Scientist: The surface this antibody Fv covers on Echinococcus carbonyl reductase [NADPH] spans helices, loops and the chain's end.

Target: MLTTDSTAPFGEQARVTIATNYTATVKMCTGLLPLMAKDSRLVNVASTMAAMMLLCSMSKEMAAKFKSHLSLHELDELMASLIAFITLKHAEVGDHEKAGFSNSAYGMSKVGLWRATSILAEKFKSHPRHILINSCCPGYVDTDMTNHKGHKTVLEGADTPVYLATLPKDATEPFGQFVNERHVADVDKECPL

Starting design: VH: EVQLLESGGGLVQPGGSLRLSCAASGFTVNDVFMSWVRQAPGKGLEWVSTILPHEGRIYDAESVKGRFTISRDNSKNTLYLQMNSLRAEDTAVYYCAKLPVIYYDGGVGVFFDPWGQGTLVTVSS VL: QSALTQPRSVSGSPGQSVTISCTGTRSEYRNLPFISWYQQHPGKAPKVIIYDDSTRPSGVPDRFSGSKSGNTASLTISGLQAEDEADYYCSARYKGQILFGGGTKVTVL

Folding the sequences together gives this model.
Amino acid sequence: MLTTDSTAPFGEQARVTIATNYTATVKMCTGLLPLMAKDSRLVNVASTMAAMMLLCSMSKEMAAKFKSHLSLHELDELMASLIAFITLKHAEVGDHEKAGFSNSAYGMSKVGLWRATSILAEKFKSHPRHILINSCCPGYVDTDMTNHKGHKTVLEGADTPVYLATLPKDATEPFGQFVNERHVADVDKECPL
Amino acid sequence: EVQLLESGGGLVQPGGSLRLSCAASGFTVNDVFMSWVRQAPGKGLEWVSTILPHEGRIYDAESVKGRFTISRDNSKNTLYLQMNSLRAEDTAVYYCAKLPVIYYDGGVGVFFDPWGQGTLVTVSS
Amino acid sequence: QSALTQPRSVSGSPGQSVTISCTGTRSEYRNLPFISWYQQHPGKAPKVIIYDDSTRPSGVPDRFSGSKSGNTASLTISGLQAEDEADYYCSARYKGQILFGGGTKVTVL
């Protein structure tokens, strides 16, 4: 009798992905923000996959928790719960869908980054250094990671992050926002279709 | 084995209403993208409506917006299309289809697989 | 009319290759990613033969290939067989809409 746990390798991949993309990035932000110069800009690269995960891959209850008022600690706990949920969903899909689902852990890390960015922005809302804190989506970029299937060049993919990083010194907005194609977007209303 | 079986087509007068059903087996309708696609006799394929999993956000073609409503009954694992204010140009074979999803960083790929056999709706005086 | 332009028909003899193009009709439909292709025999439901620009589902013969160059997606049928006589549709996604080409009738001479 063979026992296989096809979810165990994915569950460990998901944990490593979140530790690398979400946990490490949040720690970098919390360590750097107190040291950043006046009028600095912090830009976290998220993804439209955040909208996809909220709308398509989470229960209504879990999605509501991600949108709620959260501390960073509460967000960390929610991310741990998310690993369990996405591992279960991976086990439920058919073979041809599993290959596309392999990036779902990566997508969930982007939900975490989107929320962490807004939480940090709220904490720094009245800070005298006037640090603008935002997240963005670069789009589907032609890189080695996309196997060169992305329709945007590297320069086009850099456009929105560079825009946010180079906001004028006296700018007050965007702040605590998710920005897509240079425009503030509502992640839970972004169209995955 | 994944299967989709449409029913509910028939002859209806302009201005009338009709509800199409698509019974699904081999997967859970609430967990995937589901769509209706139609084809007028002798014409090409035209997307009609898509419903998203879980939250259930709906996207409609402009030609049917406000007249057609996609929905599902998760207890019966069945997709529906409620068609109101029918017009002659709505005459078509109506297919339901599952939309598998492939996730990419910065994008999402979808395609229609599988399709049902279709059910004919004829709108005529 | 169709957001994606295809030739109305193409024809070839058995064993030859035919290519069907799919091009956006407006600038916003230019270079859309994740093109899929569908084969439809008369009286039958469509069947996906290419998705994600160039990926063949299990069970689709390798004589079917998809490609994309600039603003044009293409379906190539090599080693044309009588059973390949059918209508072929491209499809793409744009901001909450799903688009189909007008369809191409492939005739095997």

Colleague: Structures and outcomes here are all computed, with no binding measured. H: and L: mark the antibody's heavy and light chains, each numbered sequentially; unprefixed residues are the target's.

Scientist: H:Glu55→Ser and H:Pro100→Tyr replace residues resting on Leu55 and Glu97, respectively. Bad news for binding?

Colleague: No, predicted binding rises, and both carry forward. H:Ser55 hydrogen-bonds to Leu55's backbone, while H:Tyr100 covers His96 and Glu97 and bonds to His96's backbone. Either may help.

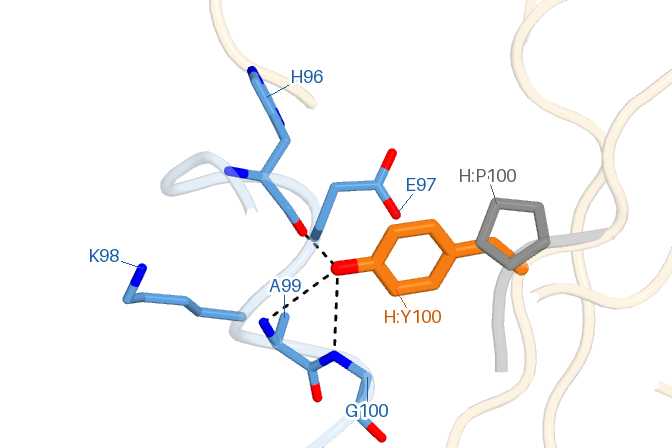
H:Pro100→Tyr near His96 and Glu97, with old side chain gray, new orange and target blue. The close-ups each come from a single predicted structure, whose polar contacts are dashed; a bond that most other predictions lack is treated as absent in the text.

Scientist: H:Leu52→Met, L:Phe34→Tyr, L:Arg93→Tyr and L:Lys95→Asp come together. H:Leu52 contacts Cys56, Pro192 and Leu193; L:Phe34, Tyr140; L:Arg93, Leu193; and L:Lys95 grazes Cys191 and Leu193. A downgrade?

Colleague: Yes, a large predicted downgrade. The model finds no reliable binding arrangement, so contacts cannot explain it.

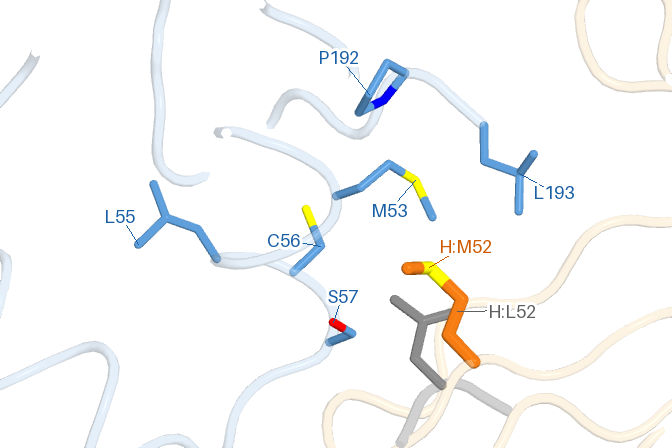
H:Leu52→Met near Cys56, Pro192 and Leu193.

Scientist: H:Asp105 hydrogen-bonds to Ser47 and Tyr106, and L:Phe34 meets Tyr140. What should H:Asp105→Ser with L:Phe34→Asn do?

Colleague: Essentially no effect is expected, and neither is kept. H:Ser105 retains the Tyr106 bond, while L:Asn34 makes no steady contact. Neither that charge nor that ring seems essential.

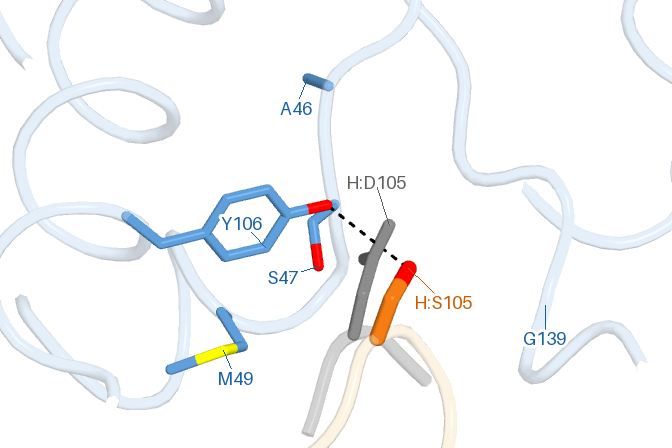
H:Asp105→Ser near Ser47 and Tyr106.

Scientist: Both H:Tyr59 and L:Arg93 touch Leu193, the tyrosine also Cys191. Do H:Tyr59→Glu and L:Arg93→Val compromise binding?

Colleague: Yes, predicted binding falls. Both replacements merely graze the target's tail, and the hydrogen bond from L:Arg93 to Leu193's backbone disappears. Shorter side chains probably cover this hydrophobic end poorly.

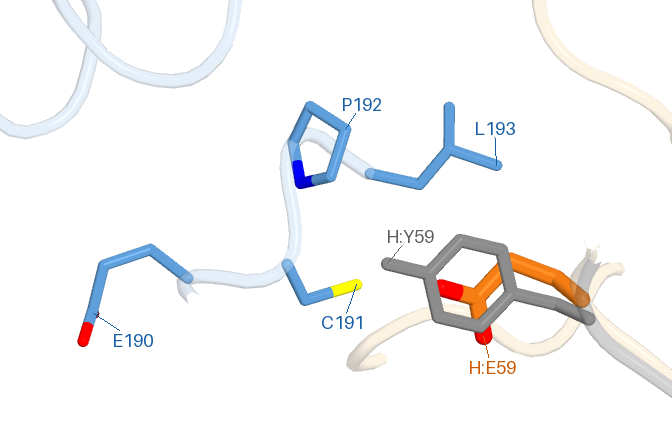
H:Tyr59→Glu near Cys191 and Leu193.

Scientist: H:Arg57 lies against Leu55 and hydrogen-bonds to Asp188's backbone; L:Lys95 skims the tail. Do H:Arg57→Thr and L:Lys95→Gly disrupt association?

Colleague: Yes, severely, in the prediction. H:Thr57 only brushes Leu55, while L:Gly95 still skims the tail. Losing arginine's bridge between helix and tail is the likelier cause.

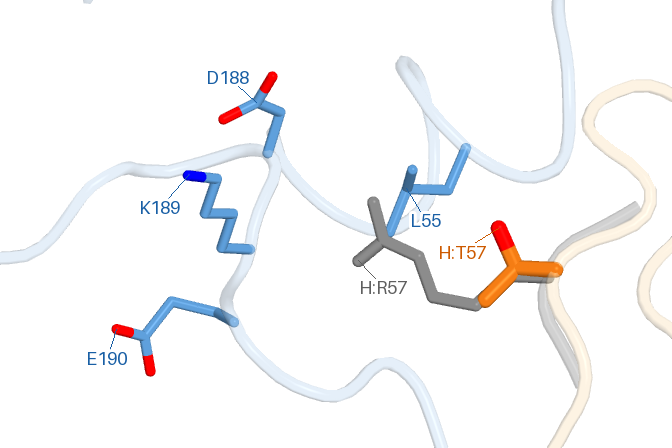
H:Arg57→Thr near Leu55 and Asp188.

Scientist: Consider H:Gly107→Ile, H:Val108→Met, L:Pro33→Leu and L:Tyr94→Ala. The first two originals graze Tyr140 and Pro192, respectively; the others lack steady contacts. Bad news?

Colleague: No, good news: predicted binding rises, and all four join the best design so far. H:Ile107 and L:Leu33 pack against Tyr140, H:Met108 reaches Met52, Pro192 and Leu193, and L:Ala94 stays clear. Added hydrophobic burial plausibly helps.

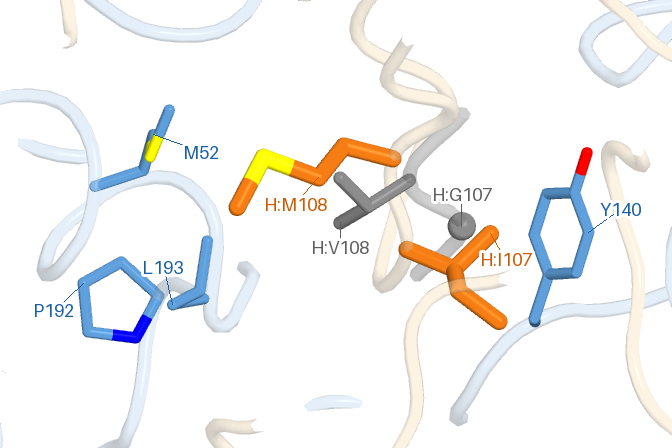
H:Val108→Met and H:Gly107→Ile near Met52, Tyr140, Pro192 and Leu193.

Scientist: H:His54 sits against Cys56, Ser57 and Met58, and H:Tyr103 against Met49 and Met52. Is H:His54→Arg with H:Tyr103→Phe a downgrade?

Colleague: Yes, a predicted downgrade. H:Phe103 preserves the contacts, but H:Arg54 trades Met58 for Phe85 and approaches Lys89, suggesting repulsion between positive charges.

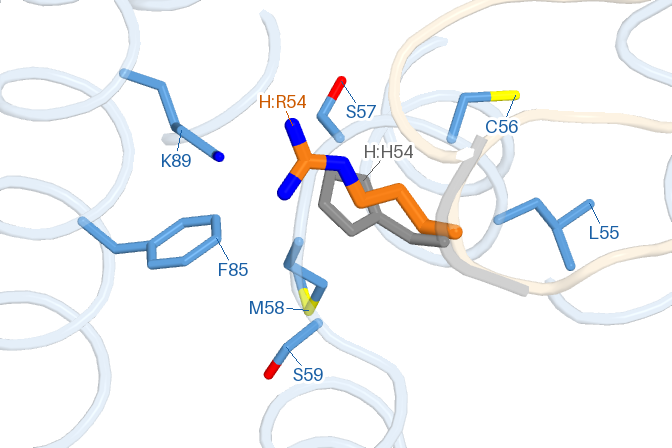
H:His54→Arg near Cys56, Met58, Phe85 and Lys89.

Scientist: H:Arg57→Lys alters the Leu55–Asp188 bridge, while H:Tyr100→Pro, H:Ile107→Gly and H:Met108→Val revert residues touching Glu97, Tyr140, and Met52 plus the tail. The expected effect?

Colleague: Binding is expected to diminish sharply. H:Lys57 loses the bridge, H:Pro100 disengages, H:Gly107 leaves Tyr140, and H:Val108 shifts to Met49 and Met53. Positive charge alone apparently cannot replicate arginine's contacts, though the reversions may share the blame.

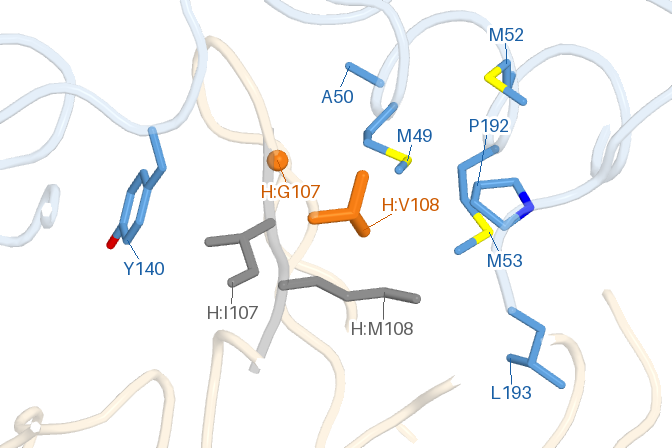
H:Met108→Val and H:Ile107→Gly near Met49, Met53 and Tyr140.

Scientist: H:Arg57→Ser, H:Tyr59→Asn, H:Tyr103→Trp and H:Ile107→Ala change the bridge and contacts with the tail, Met49 and Met52, and Tyr140. Is binding compromised?

Colleague: Yes, heavily, by prediction. H:Trp103 adds Thr48 and Cys191, and H:Ala107 keeps Tyr140, but H:Ser57 detaches and H:Asn59 loses Cys191. The weaker hold on the tail may outweigh tryptophan's extra contacts.

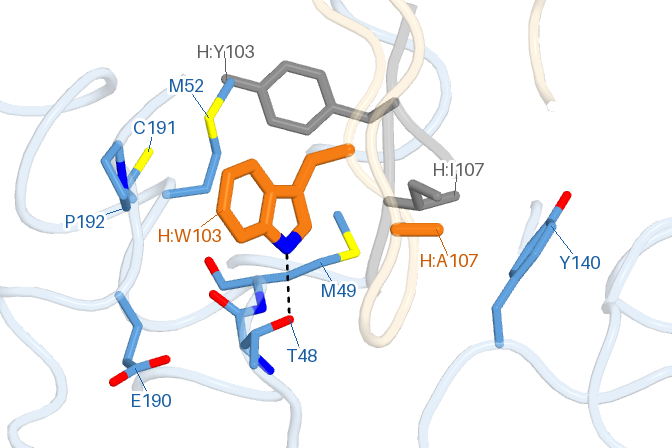
H:Tyr103→Trp and H:Ile107→Ala near Thr48, Met49, Tyr140 and Cys191.

Scientist: Take H:Val29→Ile, H:Ser55→Glu, H:Tyr100→Gln and H:Ile107→Asp. The valine has no steady partner; the others touch Leu55, Glu97 and Tyr140. Is association disrupted?

Colleague: Yes, the predicted loss is large. H:Ile29 stays clear, H:Glu55 loses the backbone bonds, and H:Gln100 barely reaches His96 and Glu97. H:Asp107 still meets Tyr140, where a charge probably suits the ring less than a hydrocarbon.

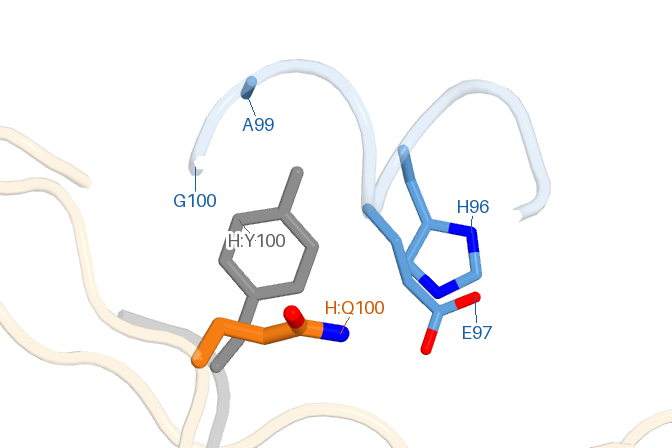
H:Tyr100→Gln near His96 and Glu97.

Scientist: What about H:Ser55→Glu, H:Arg57→Lys, H:Tyr104→Gly and L:Lys95→Tyr? The first two originals hold Leu55, H:Tyr104 contacts Tyr140, and L:Lys95 skims the tail. Bad news?

Colleague: Yes, predicted binding suffers badly. H:Glu55 moves to Lys60, H:Lys57 and L:Tyr95 only brush the tail, and H:Gly104 loses contact. H:Phe33, H:Leu52 and H:Pro53 all release Cys56, suggesting the grip on that helix slips.

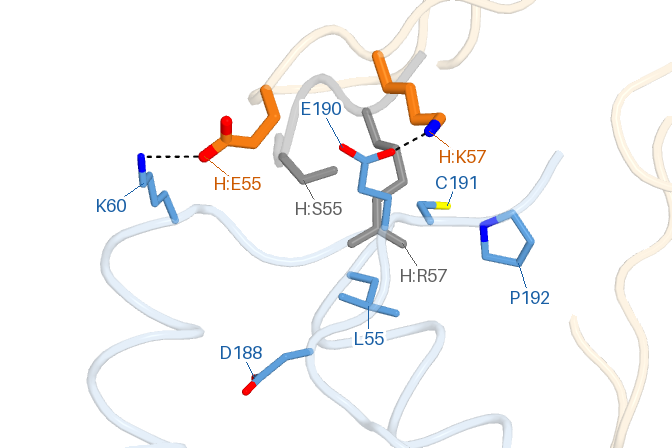
H:Ser55→Glu and H:Arg57→Lys near Leu55, Lys60 and Asp188.

Scientist: H:Tyr100 rests on Glu97, and L:Gly96 hydrogen-bonds backbone to backbone with Leu193. Is H:Tyr100→Ala with L:Gly96→Ala a downgrade?

Colleague: Yes, a steep predicted downgrade. Both contacts survive, and although H:Tyr104 leaves Tyr140, the contacts hardly explain the size of the drop.

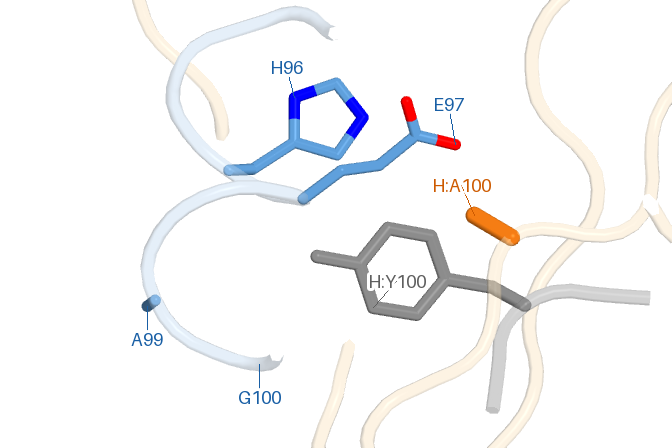
H:Tyr100→Ala near His96 and Glu97.

Scientist: H:Asp105→Lys changes the partner of Ser47 and Tyr106; H:Met108→Ile, L:Lys95→Pro and L:Gly96→Tyr change residues along the tail. What is expected?

Colleague: Much weaker predicted binding. H:Lys105 moves to Met145 and H:Ile108 to Met53. L:Pro95 grazes Leu193, while L:Tyr96 meets Cys191 and Pro192 without glycine's backbone bond. The longer lysine and bulky tyrosine may not fit the original hydrogen-bonding positions.

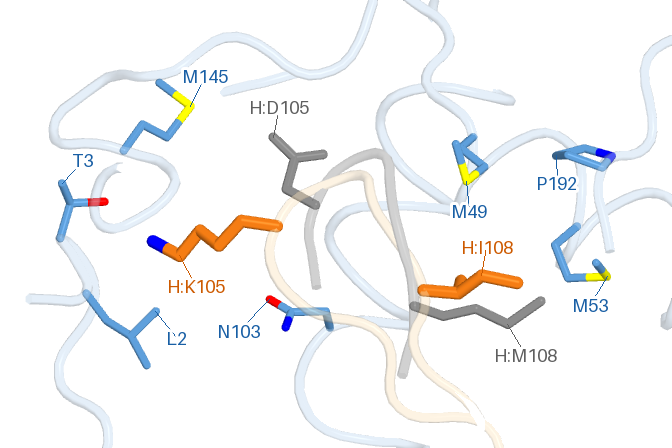
H:Asp105→Lys and H:Met108→Ile near Met145 and Met53, with the old binder laid onto the new pose.

Scientist: H:Tyr59→Trp and L:Gly96→Phe alter tail contacts; H:Tyr100→His and H:Tyr104→Gln alter those with Glu97 and Tyr140. Do they compromise binding?

Colleague: Yes, greatly, in the model. H:Trp59 bonds to Leu193's backbone but loses Cys191, and H:Gln104 keeps Tyr140. H:His100 disengages, and L:Phe96 touches Leu193 without the backbone bond; those losses could be responsible.

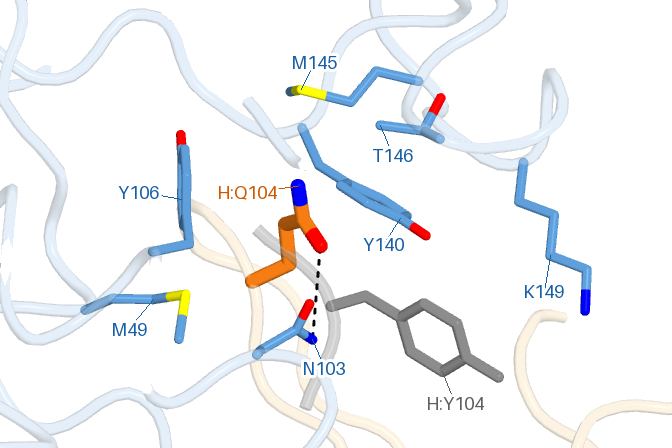
H:Tyr104→Gln near Tyr140 and Thr146.

Scientist: Take H:Gly106→Ala, H:Phe111→Tyr, L:Arg93→Lys and L:Gln97→Lys. H:Gly106 grazes Ser47 and Thr48, L:Arg93 holds Leu193, and the others lack steady contacts. Is association disrupted?

Colleague: No, predicted association improves, and all four are kept. H:Ala106 packs against Thr48 and Met49, its methyl perhaps filling a gap. L:Lys93 retains Leu193 without the hydrogen bond, while H:Tyr111 brushes His96 and L:Lys97 brushes Leu193. No edit's share is isolated.

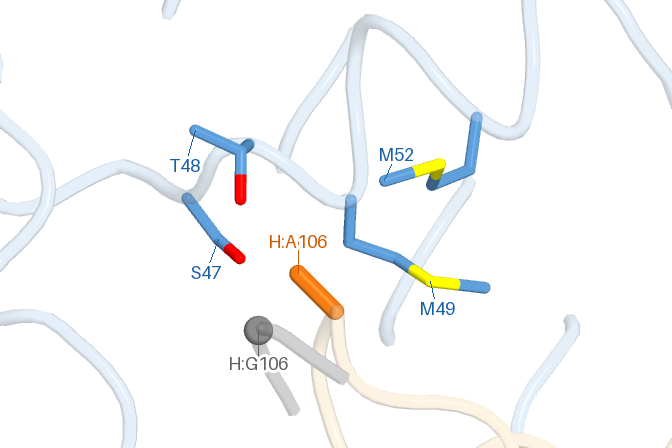
H:Gly106→Ala near Thr48 and Met49.

Scientist: Which design is best overall?

Colleague: That last variant, predicted to bind far better than the start, with a confidently modelled interface.

Final design: VH: EVQLLESGGGLVQPGGSLRLSCAASGFTVNDVFMSWVRQAPGKGLEWVSTILPHSGRIYDAESVKGRFTISRDNSKNTLYLQMNSLRAEDTAVYYCAKLYVIYYDAIMGVYFDPWGQGTLVTVSS VL: QSALTQPRSVSGSPGQSVTISCTGTRSEYRNLLFISWYQQHPGKAPKVIIYDDSTRPSGVPDRFSGSKSGNTASLTISGLQAEDEADYYCSAKAKGKILFGGGTKVTVL

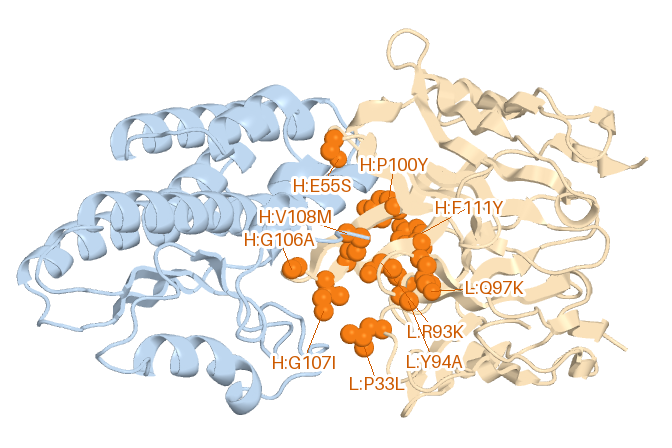
The final complex, target pale blue and binder pale orange, with side chains differing from the start as orange spheres.

Scientist: What does this target want from a binder?

Colleague: The predictions favor a grip on both the Leu55–Cys56 helix and the tail: small, hydrogen-bonding H:Ser55, long H:Arg57 bridging them, aromatic H:Tyr59, and tiny L:Gly96 at Leu193. They favor H:Tyr100 over His96 and Glu97, a hydrogen-bonding side chain at H:105 for Tyr106, and nonpolar packing from H:Tyr103 and H:Ala106 on Met49, H:Tyr104, H:Ile107 and L:Leu33 on Tyr140, and H:Met108 on Pro192.

Edits come in groups, so individual roles are inferred. Still, the predictions argue against replacing H:Arg57, H:Tyr59, H:Tyr100 or L:Gly96, placing acids at H:55 or H:107, or bringing positive charge near Lys89.